Client: The target is a thiol-disulfide oxidoreductase from Alphaproteobacteria: MSQPPGNTPLIWLYDGVCVLCSGGVRYALQHERDQAMRFVAIQSREGRELALAHGIDPDAPESFLFIENSVALPKSDGVLALIRHLGGPARLLLAGQFLPRALRDWLYDRIARNRYRLFGQKSSCEMPDPAQRHRFSLPEAS

The starting design is a 66-residue minibinder: MLRLILRFLEAIERFGIRMARDDIRRIEEGDYDAIEELRDYLELRPIILRAKRITEEMIAIEEANQ

Modelled complex:
């Protein structure tokens, strides 16, 4: 298959044991406009490789990464770009684009550093519905 | 739009205060990594408050022109 579709793959590198991130993925599945997005848990082999390639420690992830058109968008820029692909009430967060980047990224960093304390942590990555499993890169059960 | 931005800034201010209190508690418990987090917040707080004030002024101007 030498001809890509008109869209490049959208990759959401996320913390699979973080309740906030898992909730965000569930929201995206309910409000996405098409099925163009792939969800890659940082705990998976692919996720570890992507994290290392972008300077993220996969054993202590403090950031998520949204990859659009092969460009990794860090921190609050990634969050805004992700939300632009979604519908529903989360689009209200796009008002954040009018805040200075330093403020948005500070907020992002504090939430990310404290995500387990604020929202909880799971012992393992949440399994998606079988119909959506092909869109996920998850750690092997062993 | 401006009012949504203001609500966003108000939520950020409340969150920042909550995190600063958490930083202080962590320091009292011996987790000194929280000192850097508290310092970062204290340096950023004036920017949050200025952004709120500016947004409030812009809303007032917009509503006066309605």
């Amino acid at each position: 298959m030498s001809q890509p579709p008109g869209n490049t793959p959208l990759i959401w590198l996320y913390d699979g044991v973080c309740v906030l991130c898992s909730g965000g993925v569930r929201y995206a599945l309910q409000h996405e406009r098409d099925q163009a997005m792939r969800f890659v848990a940082i705990q998976s082999r692919e996720g570890r490789e992507l994290a290392l390639a972008h300077g993220i420690d996969p054993d202590a992830p403090e950031s998520f990464l949204f990859i659009e058109n092969s460009v990794a968008l860090p921190k609050s820029d990634g969050v805004l770009a992700l939300i632009r692909h979604l519908g529903g009430p989360a689009r209200l967060l796009l008002a954040g684009q009018f805040l200075p980047r330093a403020l948005r990224d500070w907020l992002y960093d504090r939430i990310a550093r404290n995500r387990y304390r604020l929202f909880g942590q799971k012992s393992s990555c949440e399994m998606p519905d079988p119909a959506q499993r092909h869109r996920f890169s998850l750690p092997e059960a062993s | 739009m401006l009012r949504l931005i203001l609500r966003f800034l108000e939520a950020i201010e409340r969150f920042g205060i909550r995190m600063a209190r958490d930083d202080i508690r962590r320091i009292e418990e011996g987790d000194y990594d929280a000192i850097e987090e508290l310092r970062d917040y204290l340096e950023l707080r004036p920017i949050i408050l200025r952004a709120k004030r500016i947004t409030e002024e812009m809303i007032a101007i917009e509503e006066a022109n309605q």

How does it sit on the target?

Consultant: Every structure and outcome here is a prediction, with no binding measurements behind it. Two binder helices lie against a mostly helical stretch of the target, from L92 to L118. On helix 1, L4, I5, F8, L9, I12 and F15 follow a hydrophobic strip that includes the target's A95, F98, L99, L103 and L107. On helix 2, Y41, L44 and I48 cover the target's L103 and W106. Farther along, the binder's M19, D23 and E37 surround the target's R110, while its D22 pairs with the target's R117.

Client: Does D23→A weaken or strengthen the association?

Consultant: It is predicted to weaken it. D23, on helix 1, forms a salt bridge with the target's R110, and the alanine candidate has no reliable placement. Losing the charge that complements the arginine is the likely cause.

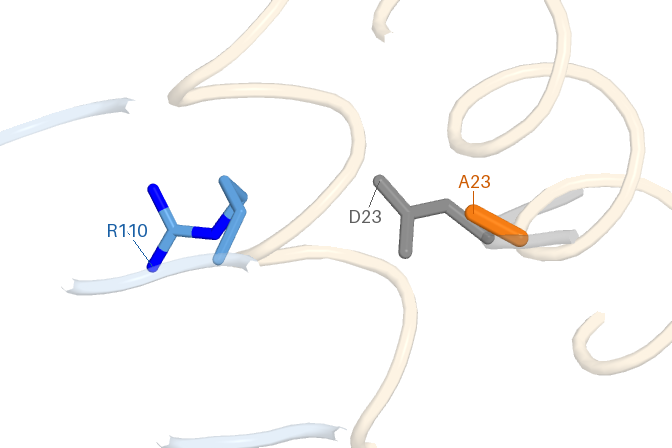
D23→A beside the target's R110, with the old side chain gray, the new one orange and target residues blue. Only one of the repeated predictions is pictured each time, with dashes for its possible hydrogen bonds; the text counts only contacts that most of the models share.

Client: What is your verdict on D40→L?

Consultant: Unfavourable; predicted binding goes down. D40, on helix 2, only grazes the target's W106 and R113, yet with leucine the pose becomes uncertain. An acid probably suits the nearby arginine better than a hydrocarbon does.

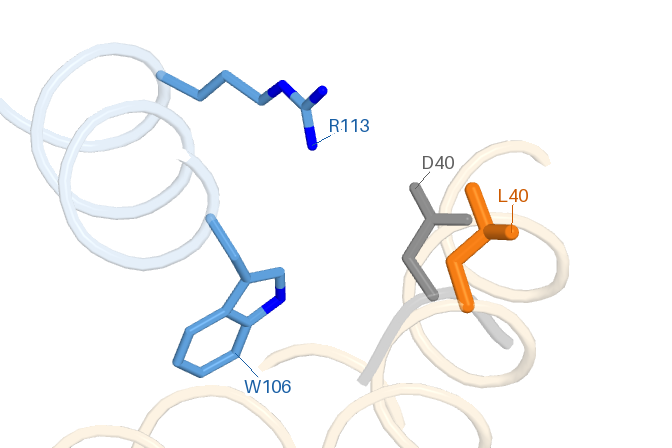
D40→L laid onto the earlier design's pose, with the target's W106 and R113.

Client: Does I12→Y retain, exceed or fall short of the starting design's binding?

Consultant: It falls short in the prediction. I12, midway along helix 1, nestles against the target's L103 and L107. Tyrosine yields no dependable pose, perhaps because its large, polar-tipped ring fits poorly against those leucines.

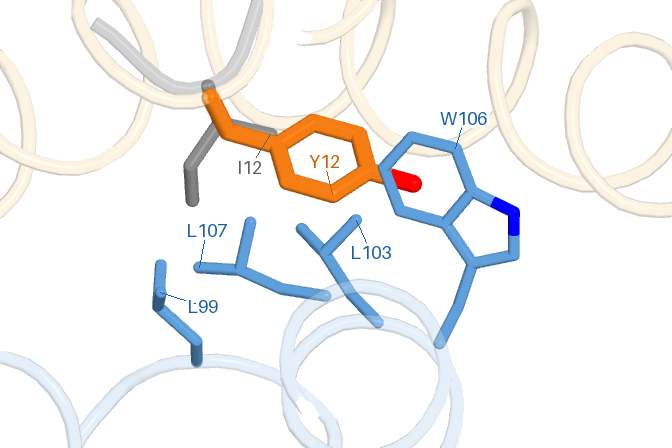
I12→Y laid onto the earlier design's pose, with the target's L99, L103, W106 and L107.

Client: Which way does affinity move with E37→L?

Consultant: Downward, as computed. E37, on helix 2, holds the target's R110 through a salt bridge and a backbone hydrogen bond. Leucine cannot pair with a charge, which may be why this candidate finds no settled position.

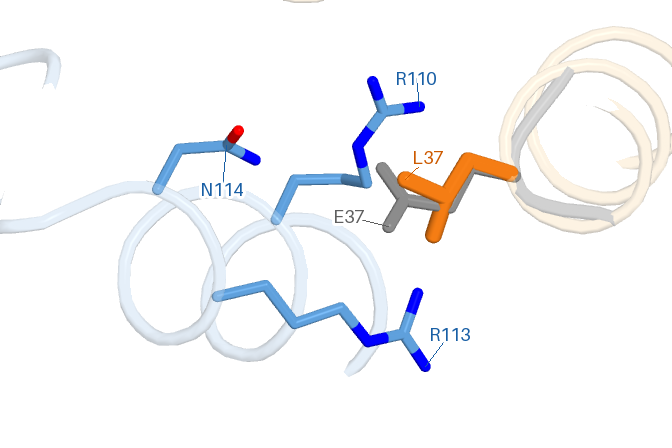
E37→L laid onto the earlier design's pose, with the target's R110, R113 and N114.

Client: Does M19→Y hurt binding?

Consultant: Yes, it is expected to. M19, on helix 1, lies against the target's R110 and makes a backbone hydrogen bond to it. With tyrosine the placement is doubtful; a rigid ring may not fit where flexible methionine does.

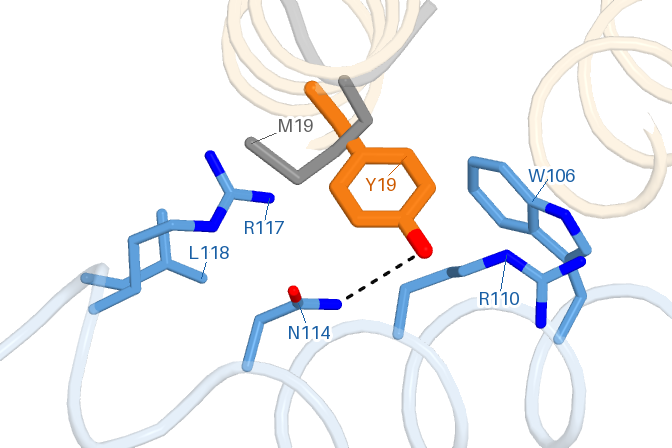
M19→Y among the target's W106, R110, N114, R117 and L118.

Client: Is binding preserved with I5→W?

Consultant: Yes, predicted binding is essentially preserved. I5, early in helix 1, touches the target's F98, whereas tryptophan reaches A95 and L99. Meanwhile the binder's M1, L4 and F8 lose contact with the target's F98, A95 and L93, respectively. Gains and losses seem to cancel, and the start remains the best design so far.

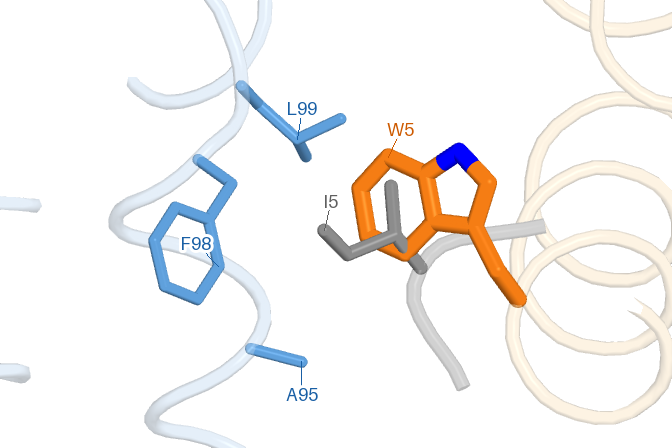
I5→W with the target's A95, F98 and L99.

Client: Does M19→H strengthen or weaken the association?

Consultant: It weakens the modelled association. Methionine's contacts with the target's R110 give way to an uncertain pose. Histidine is shorter, stiffer and more polar, so it probably lies less well along the arginine.

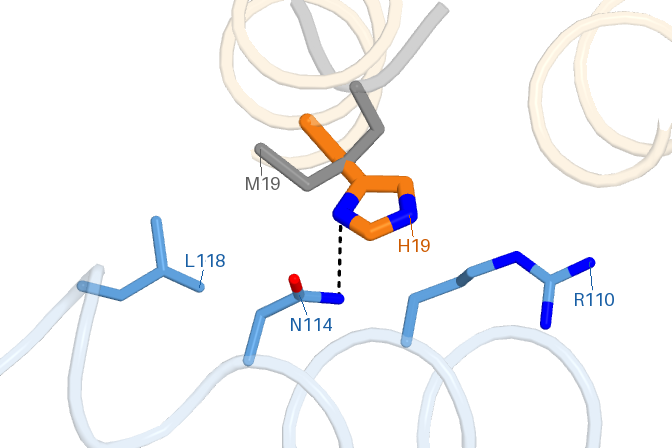
M19→H with the target's R110, N114 and L118.

Client: How would you judge F8→M?

Consultant: Very favourable; predicted binding goes up sharply. F8, on helix 1, contacts the target's L93, A95, G96 and L99. Methionine keeps only A95 and G96, while the binder's E37 gains a salt bridge with the target's R113. A slimmer, flexible chain against these small residues may let the whole binder seat better. This becomes the best design so far.

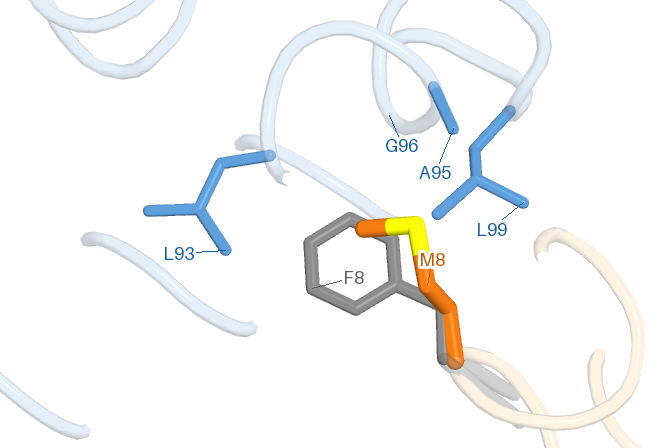
F8→M with the target's L93, A95, G96 and L99.

Client: With M8 kept, does M19→Q match, exceed or fall short of that design?

Consultant: It falls far short in predicted binding. M19 now rests on the target's L118 as well as R110, and glutamine gives no trustworthy pose. Since glutamine is flexible and similar in length, methionine's hydrophobic character appears to matter too.

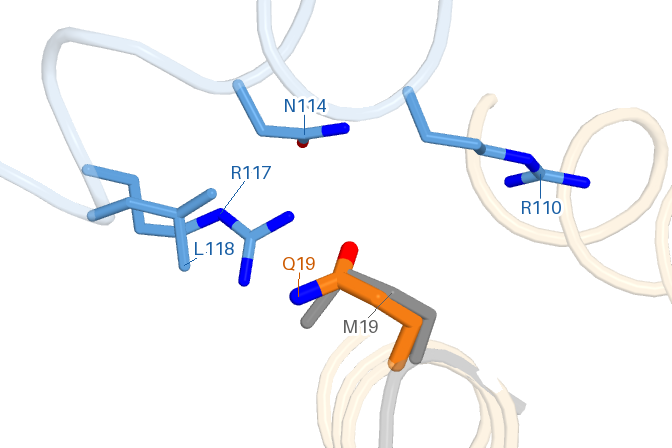
M19→Q with the target's R110, N114, R117 and L118.

Client: Where does E37→K take the affinity?

Consultant: Steeply downward, by prediction. The binder's E37 now bridges the target's R110 and R113. Lysine would bring a positive charge to these arginines, and repulsion plausibly explains why no clear pose emerges.

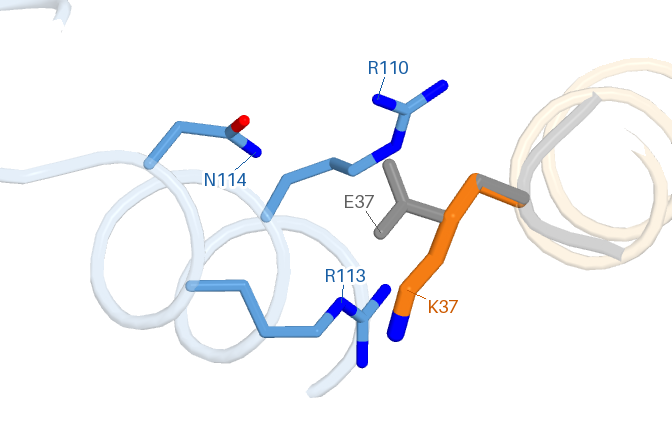
E37→K laid onto the earlier design's pose, with the target's R110, R113 and N114.

Client: Is D23→Y harmful to binding?

Consultant: Yes, computed binding suffers badly. The salt bridge to the target's R110 goes, and the placement becomes unreliable. Small alanine and large tyrosine both do worse here, which points to the missing charge.

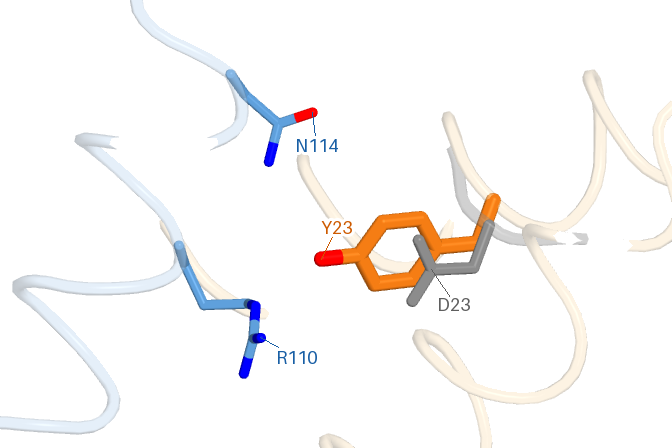
D23→Y with the target's R110 and N114.

Client: Does binding survive D40→E?

Consultant: It is predicted to be preserved and improved. The binder's D40 just brushes the target's W106, whereas glutamate lies against that ring and forms a salt bridge with R113. The extra methylene apparently brings the same charge within reach. E40 joins M8 in the best design so far.

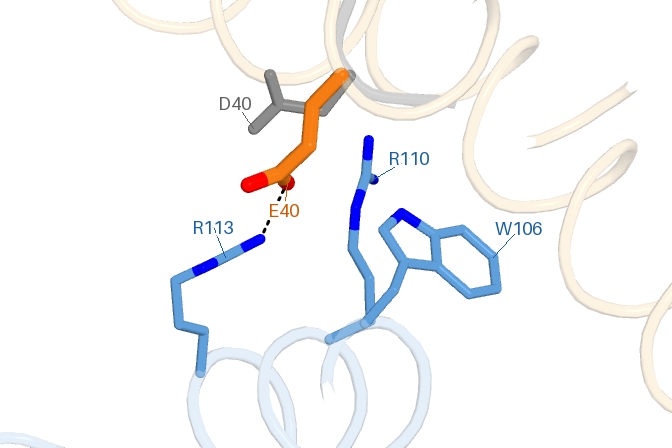
D40→E with the target's W106, R110 and R113.

Client: Does E37→D weaken or strengthen the association?

Consultant: It does neither in the prediction. Aspartate keeps the backbone hydrogen bond to the target's R110 and the salt bridge with R113, though the salt bridge with R110 goes. Set beside leucine and lysine, this suggests that negative charge matters more here than length. E37 stays.

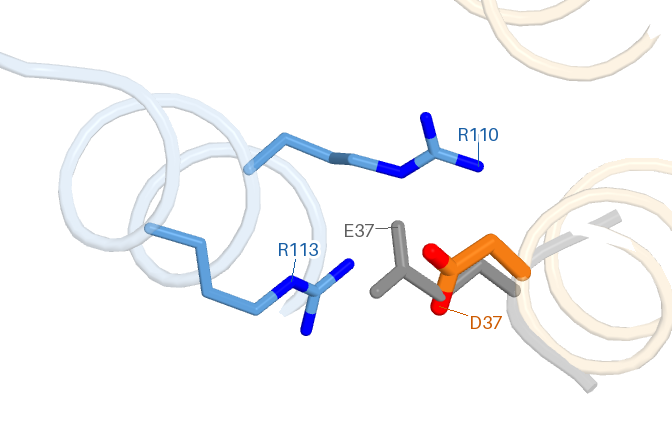
E37→D with the target's R110 and R113.

Client: What verdict does F15→Y get?

Consultant: Strongly unfavourable; expected binding drops a long way. F15, on helix 1, sits among the target's W106, L107, R110, I111 and L118. Tyrosine adds only a hydroxyl, yet leaves no convincing pose. This largely hydrophobic pocket probably lacks the room or a hydrogen-bond partner for it.

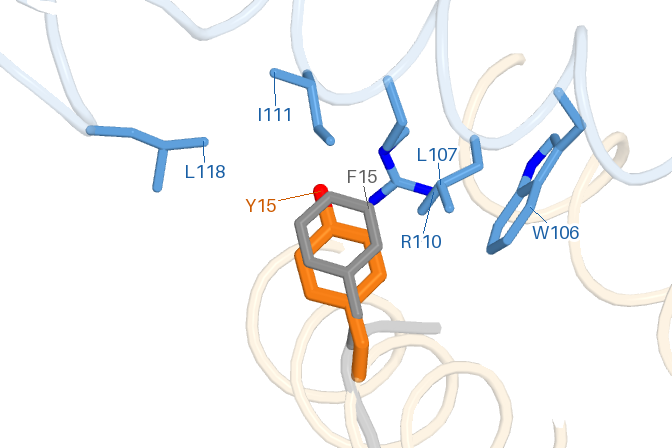
F15→Y among the target's W106, L107, R110, I111 and L118.

Client: Does G16→I retain, exceed or fall short of the binding of the best design so far?

Consultant: It falls far short, as modelled. G16, on helix 1, makes only glancing contact with the target's W106, and with isoleucine the binder cannot be placed with confidence. A branched side chain may crowd a spot that glycine leaves open.

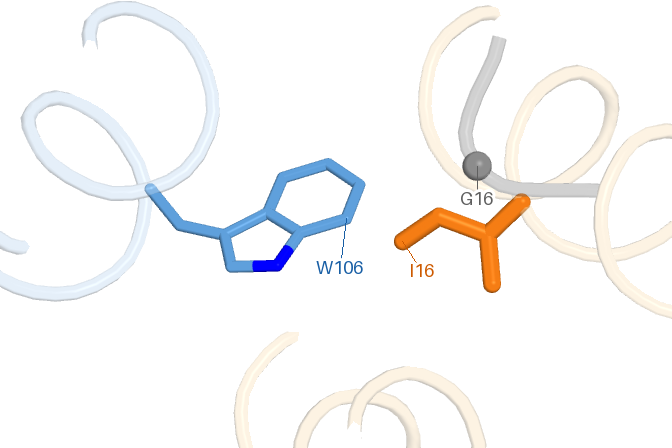
G16→I beside the target's W106.

Client: In which direction does L4→E move affinity?

Consultant: Predicted affinity moves downward. L4, near the start of helix 1, covers the target's L92 and A95, which glutamate hardly reaches. A charged group seems a poor match for this nonpolar end of the site.

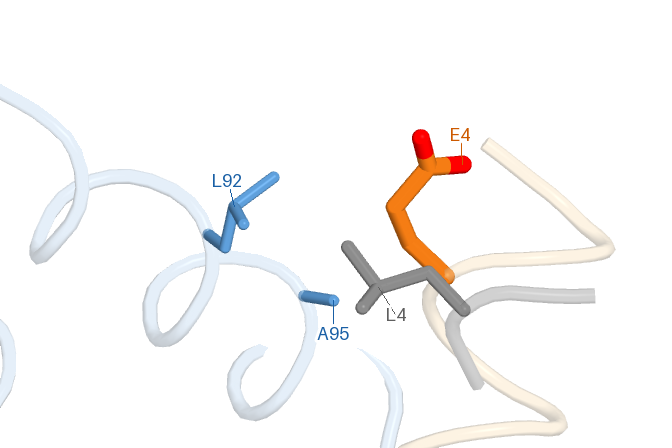
L4→E with the target's L92 and A95.

Client: Does Y41→F hurt?

Consultant: No, computed binding is essentially unchanged. Either ring on helix 2 leans on the target's W106, so the hydroxyl looks dispensable. Elsewhere, the binder's M19 and E37 gain packing against the target's L118 and R110, respectively, while its R26 approaches the similarly charged R110. Y41 stays.

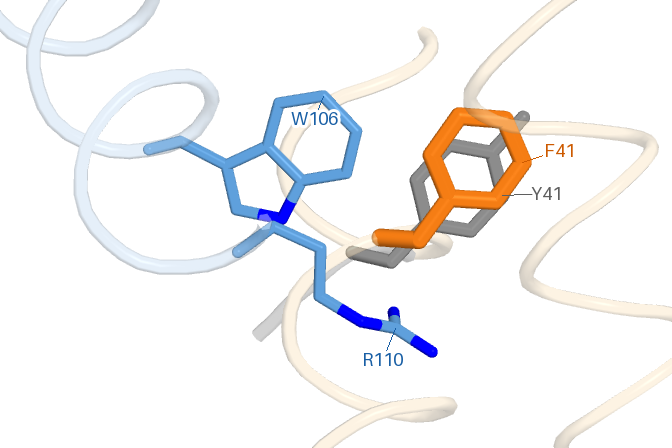
Y41→F with the target's W106 and R110.

Client: Is binding preserved with I48→L?

Consultant: Preserved and improved, according to the prediction. Both side chains meet the target's L103 from helix 2, but with leucine the binder's I47 also reaches the target's P100. Moving the branch point may let the helix settle closer. L48 is carried into the best design so far.

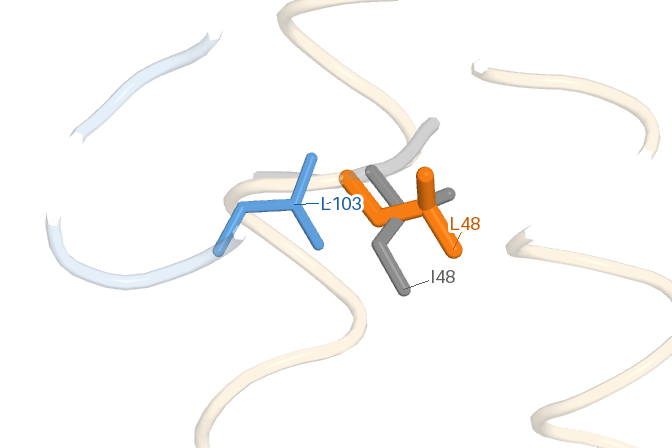
I48→L beside the target's L103.

Client: On this background, does M19→Y weaken or strengthen the association?

Consultant: It is predicted to weaken it greatly. Tyrosine stays against the target's R110 and adds a hydrogen bond to N114, but gives up L118. The binder's E40 gains a salt bridge with the target's R110, and its R26 escapes the like charge of R117. However, its D23 loses the bridge to R110, and its F15 loses the target's I111. The ring seems to disturb its neighbours more than the new contacts repay, so M19 stays.

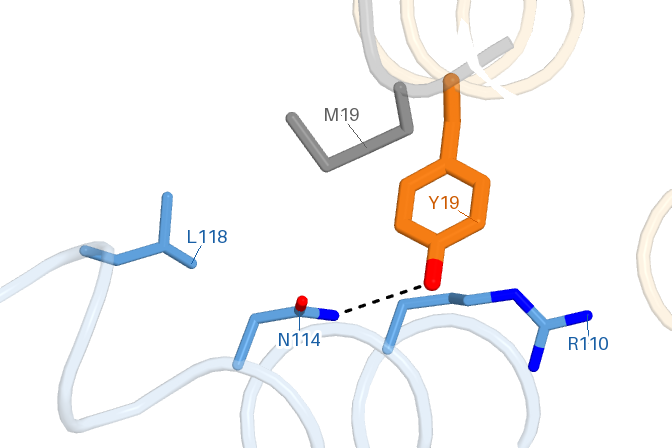
M19→Y with the target's R110, N114 and L118.

Client: Which design is best overall?

Consultant: The one carrying F8→M, D40→E and I48→L, which has a confidently modelled interface and is predicted to bind far better than the start: MLRLILRMLEAIERFGIRMARDDIRRIEEGDYDAIEELREYLELRPILLRAKRITEEMIAIEEANQ

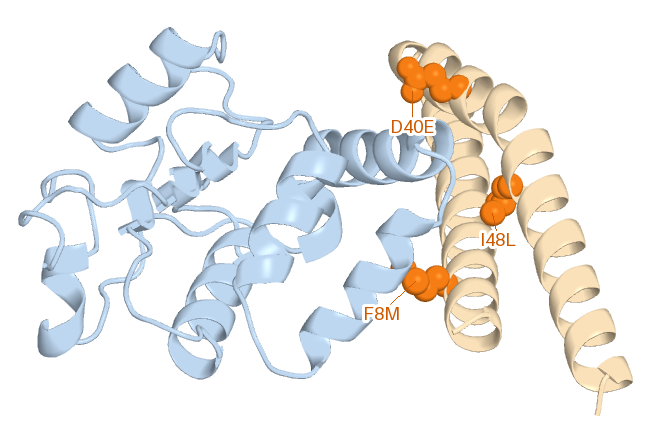
The final complex, with the target pale blue, the binder pale orange and the side chains from F8→M, D40→E and I48→L as orange spheres.

Client: So what does this target want from a binder?

Consultant: The predictions favour closely fitted nonpolar side chains along its hydrophobic strip. On helix 1, that means leucine at 4, methionine at 8 against the target's A95 and G96, isoleucine at 12, phenylalanine at 15, and methionine at 19 against the target's R110 and L118. On helix 2, they favour leucine at 48 against the target's L103, and accept tyrosine or phenylalanine at 41.

They also favour acids facing the target's R110 and R113: aspartate at binder position 23, either acid at 37, and the longer glutamate at 40. They weigh against removing or reversing those charges, and against glutamate at 4, tyrosine at 12 or 15, bulk at 16, and polar or aromatic replacements at 19.